Mutating a helical minibinder against a response regulator domain

The site on this target, a response regulatory domain-containing protein from Desulfarculaceae, poses a mixed chemical problem. Nonpolar side chains lie among acidic and basic ones, so a binder has to cover greasy surface while accommodating the neighboring charges.

Target sequence: MTQPLILLVEDDEDIAALYGDVLTGEGMELVLCRSREQARNWLHRTQRRPDLVVLDVRLPDGNGLDLCCELGNMGLGQPHQPVLILSAHGDPRMPILCKQAGASEFMDKMEGLDKLLHNVHKLLP

The starting binder has 76 residues: DRYRRWLRRAREMFERLARRIDPDDPDRELAEKNARRIQELLDNPEVSRDPEKLRELIELYFALYQELAERQRAKQ

Here is the predicted structure of the unmutated complex.
């Protein structure tokens, strides 16, 4: 049985490391990208699609929602690529923006690690 | 024992954040204070032996880290 593969796109190396500890402790494989460009490059090179993309909206090279839209537009032949969007602010537009980008779910990072795990398990097959 | 490791990581996260903050910014002292407080909690057996307490503290300090990191990011 293969471990679920998570693509984590997060530029804060400390947050990414904590998320990594938590997710790998749940038996998942993790690939970390720190920008939209790193994520695009990895997705183009990879032989195995991630089972879930966990994607920060705020990235050093732009808005993560653009990458979320790109994943929906790639026509990968799947019903959808599960994407969990992470937000650092209580932006009231975020629920609408995330749905428009095709995200499977969104959460505020301030909701914590338990909420992260809940959403991750909910979205994995 | 994984929860103690996660809380130690949270301490380290505050230590690294403090080093990135301007010495004149009061957020630096706040980050340093949080790191010291985490270490005190890790040294307290009533805390470090209680997995549920550790989980609560990890969530608390992760939230505090994110608030402080985001505040610093907005200053750039």
């Amino acid at each position: 049985m293969t471990q679920p593969l998570i693509l984590l796109v997060e530029d804060d190396e400390d947050i990414a490391a904590l998320y990594g500890d938590v997710l790998t402790g749940e038996g998942m494989e993790l690939v970390l990208c720190r920008s939209r460009e790193q994520a695009r490059n990895w997705l183009h090179r990879t032989q195995r699609r991630p089972d879930l993309v966990v994607l920060d909206v705020r990235l050093p090279d732009g808005n993560g929602l653009d990458l979320c839209c790109e994943l929906g537009n790639m026509g990968l032949g799947q019903p959808h690529q599960p994407v969990l969007i992470l937000s650092a602010h209580g932006d009231p537009r975020m629920p609408i923006l995330c749905k428009q980008a095709g995200a499977s779910e969104f959460m505020d990072k301030m909701e914590g690690l338990d909420k992260l795990l809940h959403n991750v398990h909910k979205l994995l097959p | 024992d994984r929860y103690r490791r996660w809380l130690r990581r949270a301490r380290e996260m505050f230590e690294r954040l403090a080093r990135r903050i301007d010495p004149d910014d009061p957020d630096r002292e706040l980050a340093e204070k949080n790191a010291r407080r985490i270490q005190e909690l890790l040294d307290n057996p009533e805390v470090s032996r209680d997995p549920e307490k550790l989980r609560e503290l990890i969530e608390l300090y992760f939230a505090l880290y994110q608030e402080l990191a985001e505040r610093q990011r907005a200053k750039q």

Nothing here is measured in a laboratory; every structure and outcome is a computed prediction. The binder meets the target through its helices 1 and 4. Each candidate is compared with the parent sequence, the best design so far.

1. Problem: What do Arg9Leu in helix 1 and Tyr65His in helix 4 do? Solution: They are predicted to weaken binding greatly. In the parent, Arg9 lies against target Ala17 and Leu18 and forms a salt bridge with Asp21, while Tyr65 hydrogen-bonds to target Asp12 and touches Ile15. The candidate has no reliable placement, so its contacts are unknown.

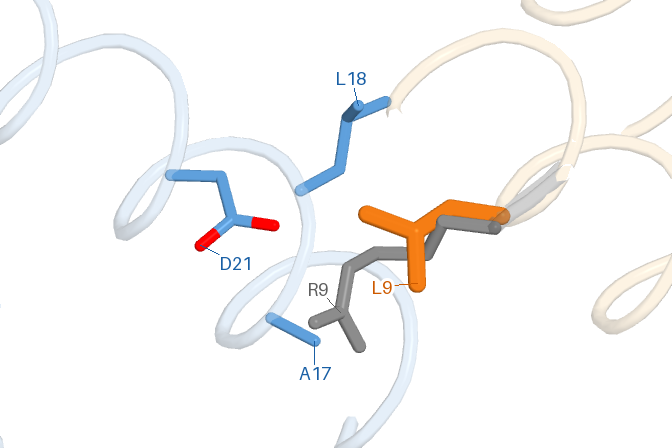
Arg9Leu near target Ala17, Leu18 and Asp21, with the old side chain gray, the new one orange and target residues blue. Each close-up shows one of several predicted models, with close polar atoms joined by dashes; some don't hold up in repeat predictions, and the text doesn't count them.

2. Problem: How do Glu70Trp and Arg73Gln, both in helix 4, fare? Solution: They come out far behind in the prediction. Trp70 reaches target Ala88 and His89, and Gln73 replaces a like-charge encounter with target Arg58 by a hydrogen bond. However, Glu70's salt bridge to Arg58 disappears, which may outweigh those gains.

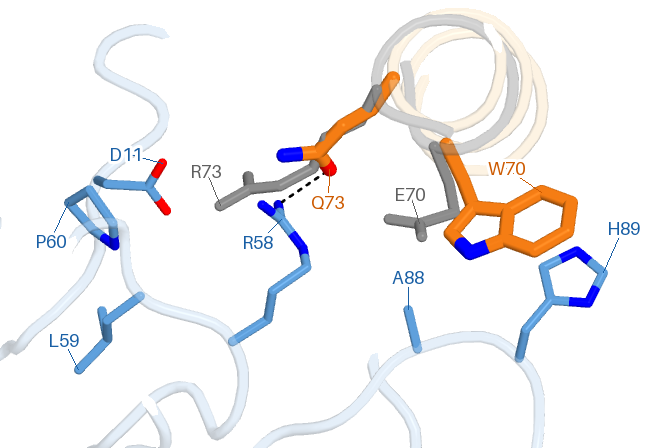
Glu70Trp and Arg73Gln near target Asp11, Arg58, Ala88 and His89.

3. Problem: What follows from Arg2His in helix 1 with Phe62Tyr in helix 4? Solution: Predicted binding is much weaker. His2 loses arginine's hydrogen bond to the target Gly25 backbone. Tyr62 keeps phenylalanine's contacts with target Ile15, Leu18, Tyr19 and Leu113, and hydrogen-bonds to Tyr19 and the Lys109 backbone. Binder Gln66 loses its own bond to that backbone, so the hydroxyl may partly just displace an existing partner.

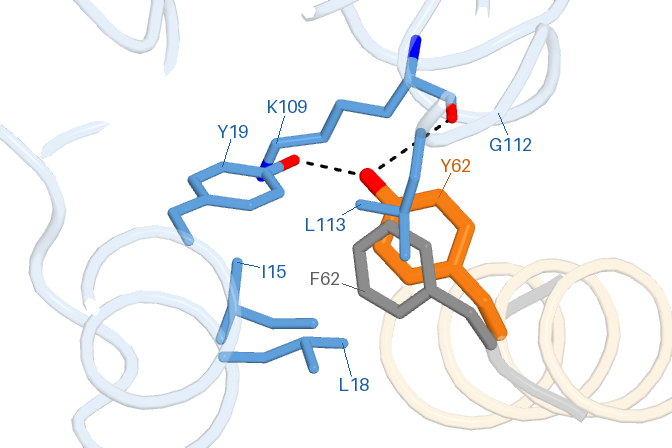
Phe62Tyr near target Ile15, Leu18, Tyr19, Lys109 and Leu113.

4. Problem: What about Met13Asn in helix 1 and Arg55Asn in helix 4? Solution: This pair falls far behind in the prediction. Met13 covers target Asp14, Ile15 and Leu18, and Arg55 pairs with target Asp114. Neither short, neutral asparagine holds a steady contact, and the binder docks differently.

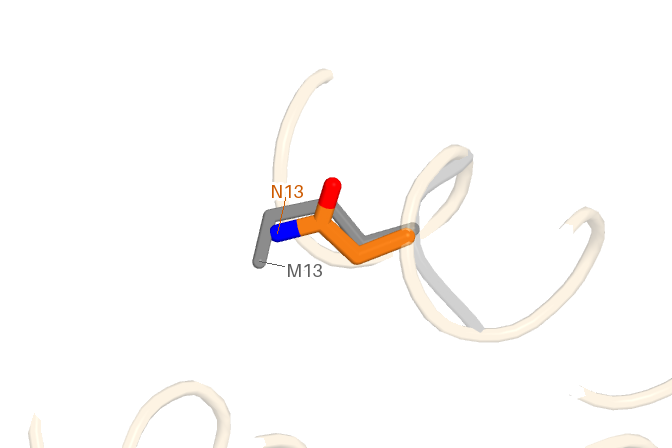
Met13Asn, with the old binder laid onto the new pose.

5. Problem: How does helix 1 respond to Arg5Ile and Arg16Trp? Solution: Binding is predicted to weaken sharply. The arginines form salt bridges with target Asp21 and Asp14, respectively, which uncharged replacements cannot do. That loss may explain why no dependable pose emerges.

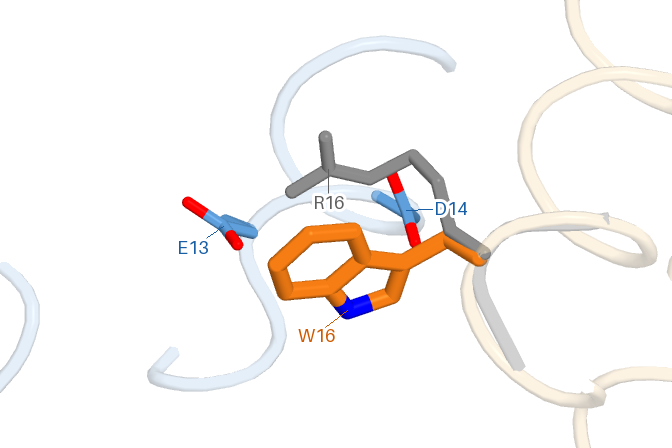
Arg16Trp near target Glu13 and Asp14, with the variant laid onto the earlier design's pose.

6. Problem: What is the effect of Met13Leu and Arg20Ile in helix 1? Solution: The candidate trails badly in the prediction, and its placement is uncertain. Leucine is nonpolar but branched, and might not fit against target Ile15 and Leu18 as flexible methionine does. Isoleucine cannot keep Arg20's salt bridge to target Asp14. Either could be responsible.

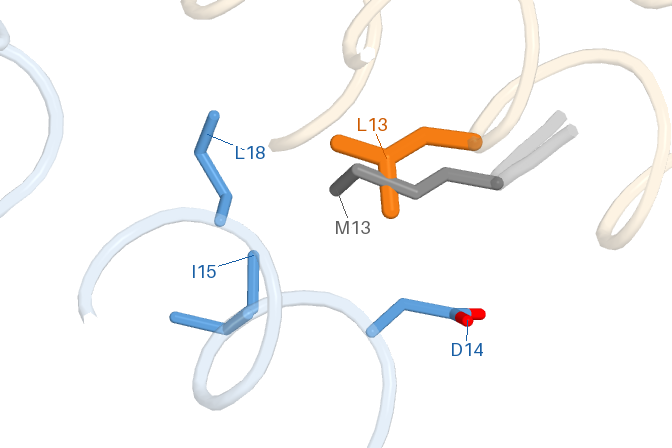
Met13Leu near target Asp14, Ile15 and Leu18.

7. Problem: Where do Arg16Leu in helix 1 and Arg73Lys in helix 4 lead? Solution: To much weaker predicted binding. Leu16 only grazes target Asp14, losing the salt bridge, and Lys73 still sits near the like charge of target Arg58. Binder Tyr65 gains a hydrogen bond to Asp14, but Arg2 and Arg5 release target Gly25 and Asp21, suggesting that helix 1 loosens.

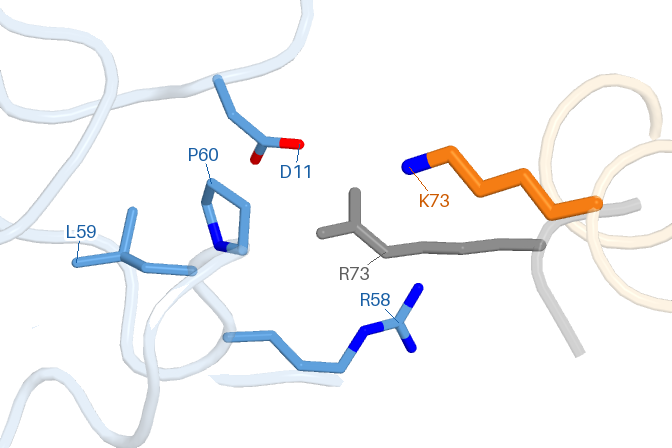
Arg73Lys near target Asp11, Arg58, Leu59 and Pro60.

8. Problem: What happens with Arg2Lys and Arg9Gly in helix 1? Solution: The prediction puts them far behind, without a trustworthy pose. Lysine retains the charge of Arg2, which bonds to target Gly25. Glycine removes the side chain covering target Ala17, Leu18 and Asp21 and tends to destabilize helices, making it the likelier cause.

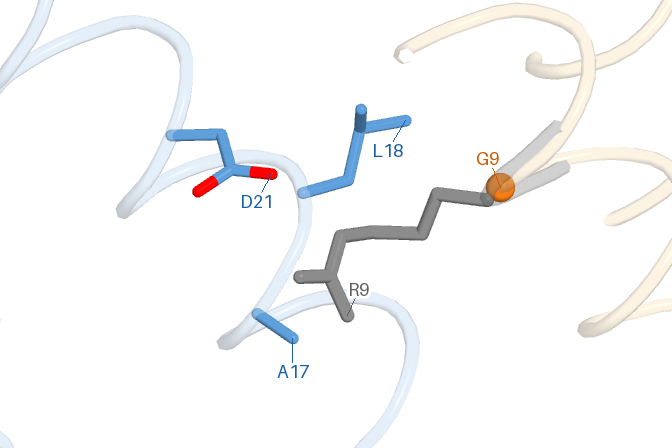
Arg9Gly near target Ala17, Leu18 and Asp21.

9. Problem: What does Gln66His do alone in helix 4? Solution: It is predicted to weaken binding greatly. Glutamine hydrogen-bonds to the target Lys109 backbone and rests against Lys109 and Met110. Histidine loses that bond and the Met110 contact, touching Ile15 and Lys109 instead. A rigid ring may suit this spot poorly.

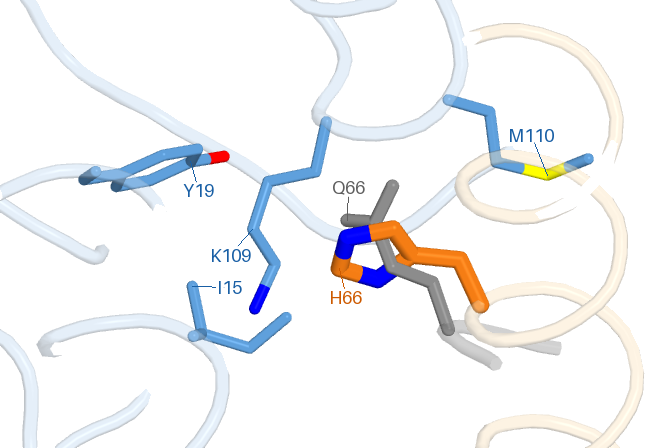
Gln66His near target Ile15, Tyr19, Lys109 and Met110.

10. Problem: How do Met13Tyr in helix 1 and Glu67Asp in helix 4 compare with the parent? Solution: They come out far behind in the prediction, with no convincing pose. Tyrosine may crowd target Ile15 and Leu18, where methionine fits, while aspartate may be too short to keep Glu67's contact with target Met110.

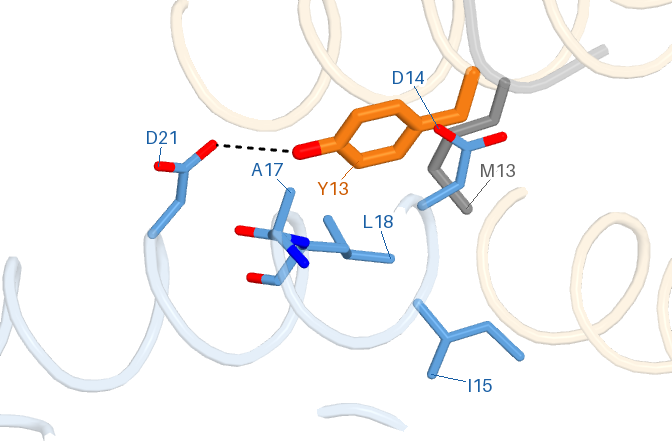
Met13Tyr near target Asp14, Ile15, Ala17, Leu18 and Asp21.

11. Problem: And Gln66Trp alone, in helix 4? Solution: Predicted binding drops steeply. Tryptophan touches target Ile15, Lys109 and Met110 but lacks glutamine's backbone hydrogen bond, and binder Met13 loses contact with Ile15. As with histidine, the ring plausibly fits awkwardly.

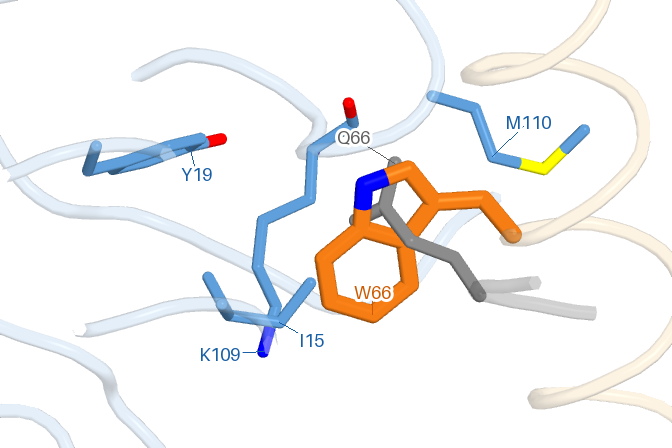
Gln66Trp near target Ile15, Tyr19, Lys109 and Met110.

12. Problem: What does Asp1Asn do at the binder's N-terminus? Solution: It comes out ahead in the prediction and joins the parent sequence. The mutation removes a negative charge, but neither residue steadily touches the target, so contacts do not explain the gain.

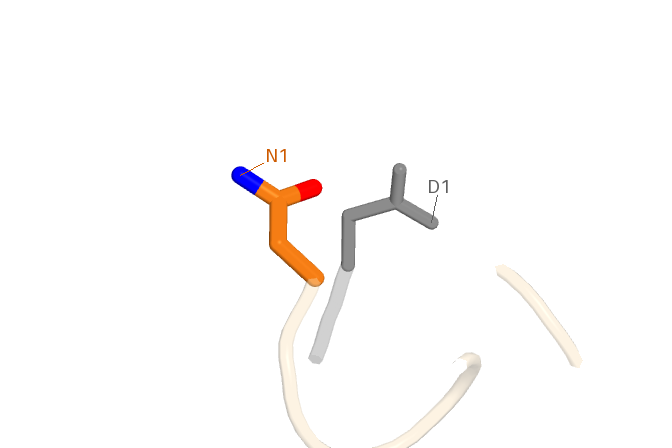
Asp1Asn, with no target residue close enough to draw.

13. Problem: What results from Arg5Glu in helix 1 and Gln66Arg in helix 4? Solution: They are predicted to weaken binding greatly. Glu5 loses arginine's salt bridge to target Asp21. Arg66 touches target Ile15, Lys109 and Met110 but loses the backbone hydrogen bond and brings positive charge near Lys109. Both charges appear mismatched, although binder Glu70 gains a salt bridge to Lys109.

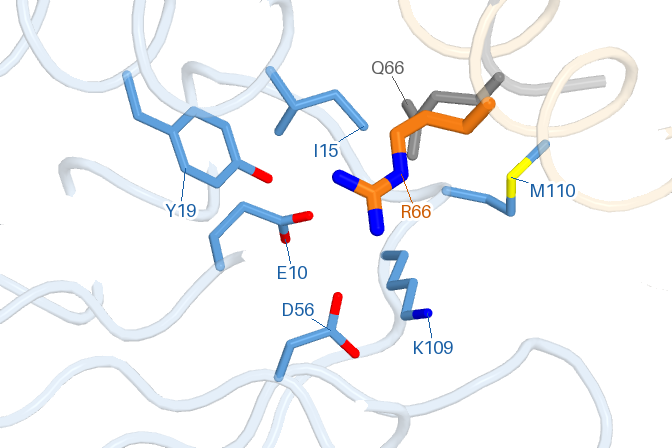
Gln66Arg near target Ile15, Tyr19, Lys109 and Met110.

14. Problem: How do Phe62Leu and Arg73Lys fare together in helix 4? Solution: They are predicted to strengthen binding, and both enter the parent sequence. Leu62 keeps target Leu18 and Leu113 but gives up Ile15 and Tyr19. Lys73 forms a salt bridge with target Asp11, absent in candidate 7, so the smaller residue at 62 may let the helix settle differently. Binder Arg20 loses its salt bridge and Gln66 its backbone hydrogen bond, so neither seems indispensable.

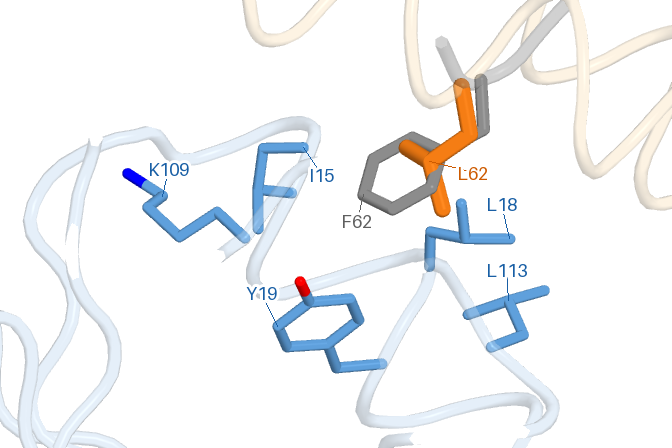
Phe62Leu near target Ile15, Leu18, Tyr19, Lys109 and Leu113.

15. Problem: What does Asp50Asn do in a binder loop? Solution: Predicted binding is essentially unchanged, and the parent stays. Neither side chain makes steady contact with the target.

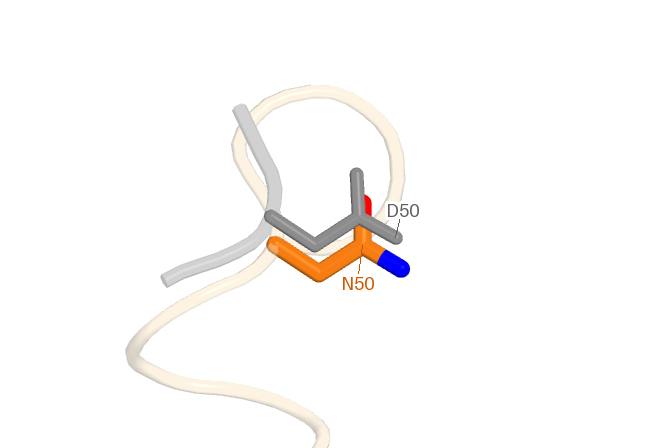
Asp50Asn, with no target residue close enough to draw.

16. Problem: What comes of Trp6Arg in helix 1 and Gln66Ile in helix 4? Solution: The pair comes out ahead in the prediction and is kept. Arg6 retains tryptophan's contacts with target Leu18 and Val22, while forming a salt bridge with Asp21 and a hydrogen bond to its backbone. Ile66 trades glutamine's current Ile15 contact and Tyr19 hydrogen bond for packing against target Met110, still touching Lys109. Both look well matched, but their contributions cannot be separated.

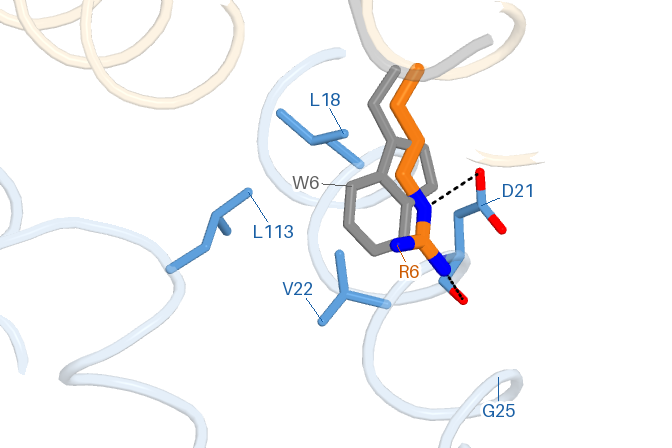
Trp6Arg near target Leu18, Asp21, Val22, Gly25 and Leu113.

Candidate 16 is the best overall, combining Asp1Asn, Trp6Arg, Phe62Leu, Gln66Ile and Arg73Lys. It is predicted to bind far better than the starting design, with a confidently modelled interface.

Final sequence: NRYRRRLRRAREMFERLARRIDPDDPDRELAEKNARRIQELLDNPEVSRDPEKLRELIELYLALYIELAERQKAKQ

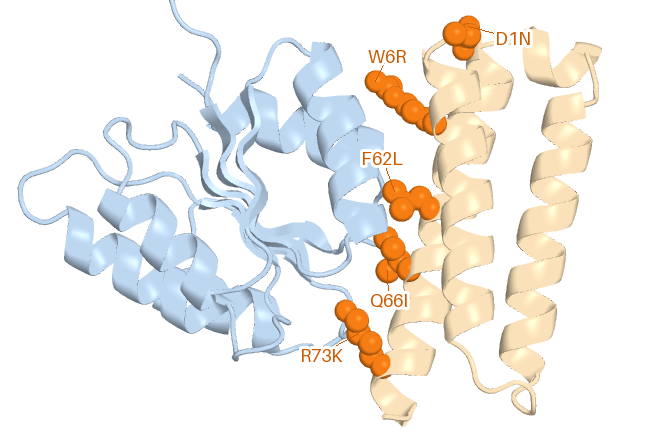
The final complex, with the target pale blue, the binder pale orange and side chains that differ from the start as orange spheres.

For this target, the predictions favor long, basic side chains on helix 1: binder Arg5 and Arg6 pair with target Asp21, Arg16 pairs with Asp14, and Arg9 covers Ala17 and Leu18. At the nonpolar center, they favor Met13 against target Ile15 and Leu18, Leu62 against Leu18 and Leu113, and Ile66 against Lys109 and Met110.

Along helix 4, the favored design matches polar partners: binder Arg55 with target Asp114, Glu59 with the backbone of Leu113 and Asp114, Tyr65 with Asp12, Glu70 with Arg58, and Lys73 with Asp11.

The clearest thing to avoid is histidine or tryptophan at binder position 66. The predictions also disfavor replacing Met13, removing the positive charge at 5, 9 or 16, or giving up Glu70, though that evidence comes from paired mutations.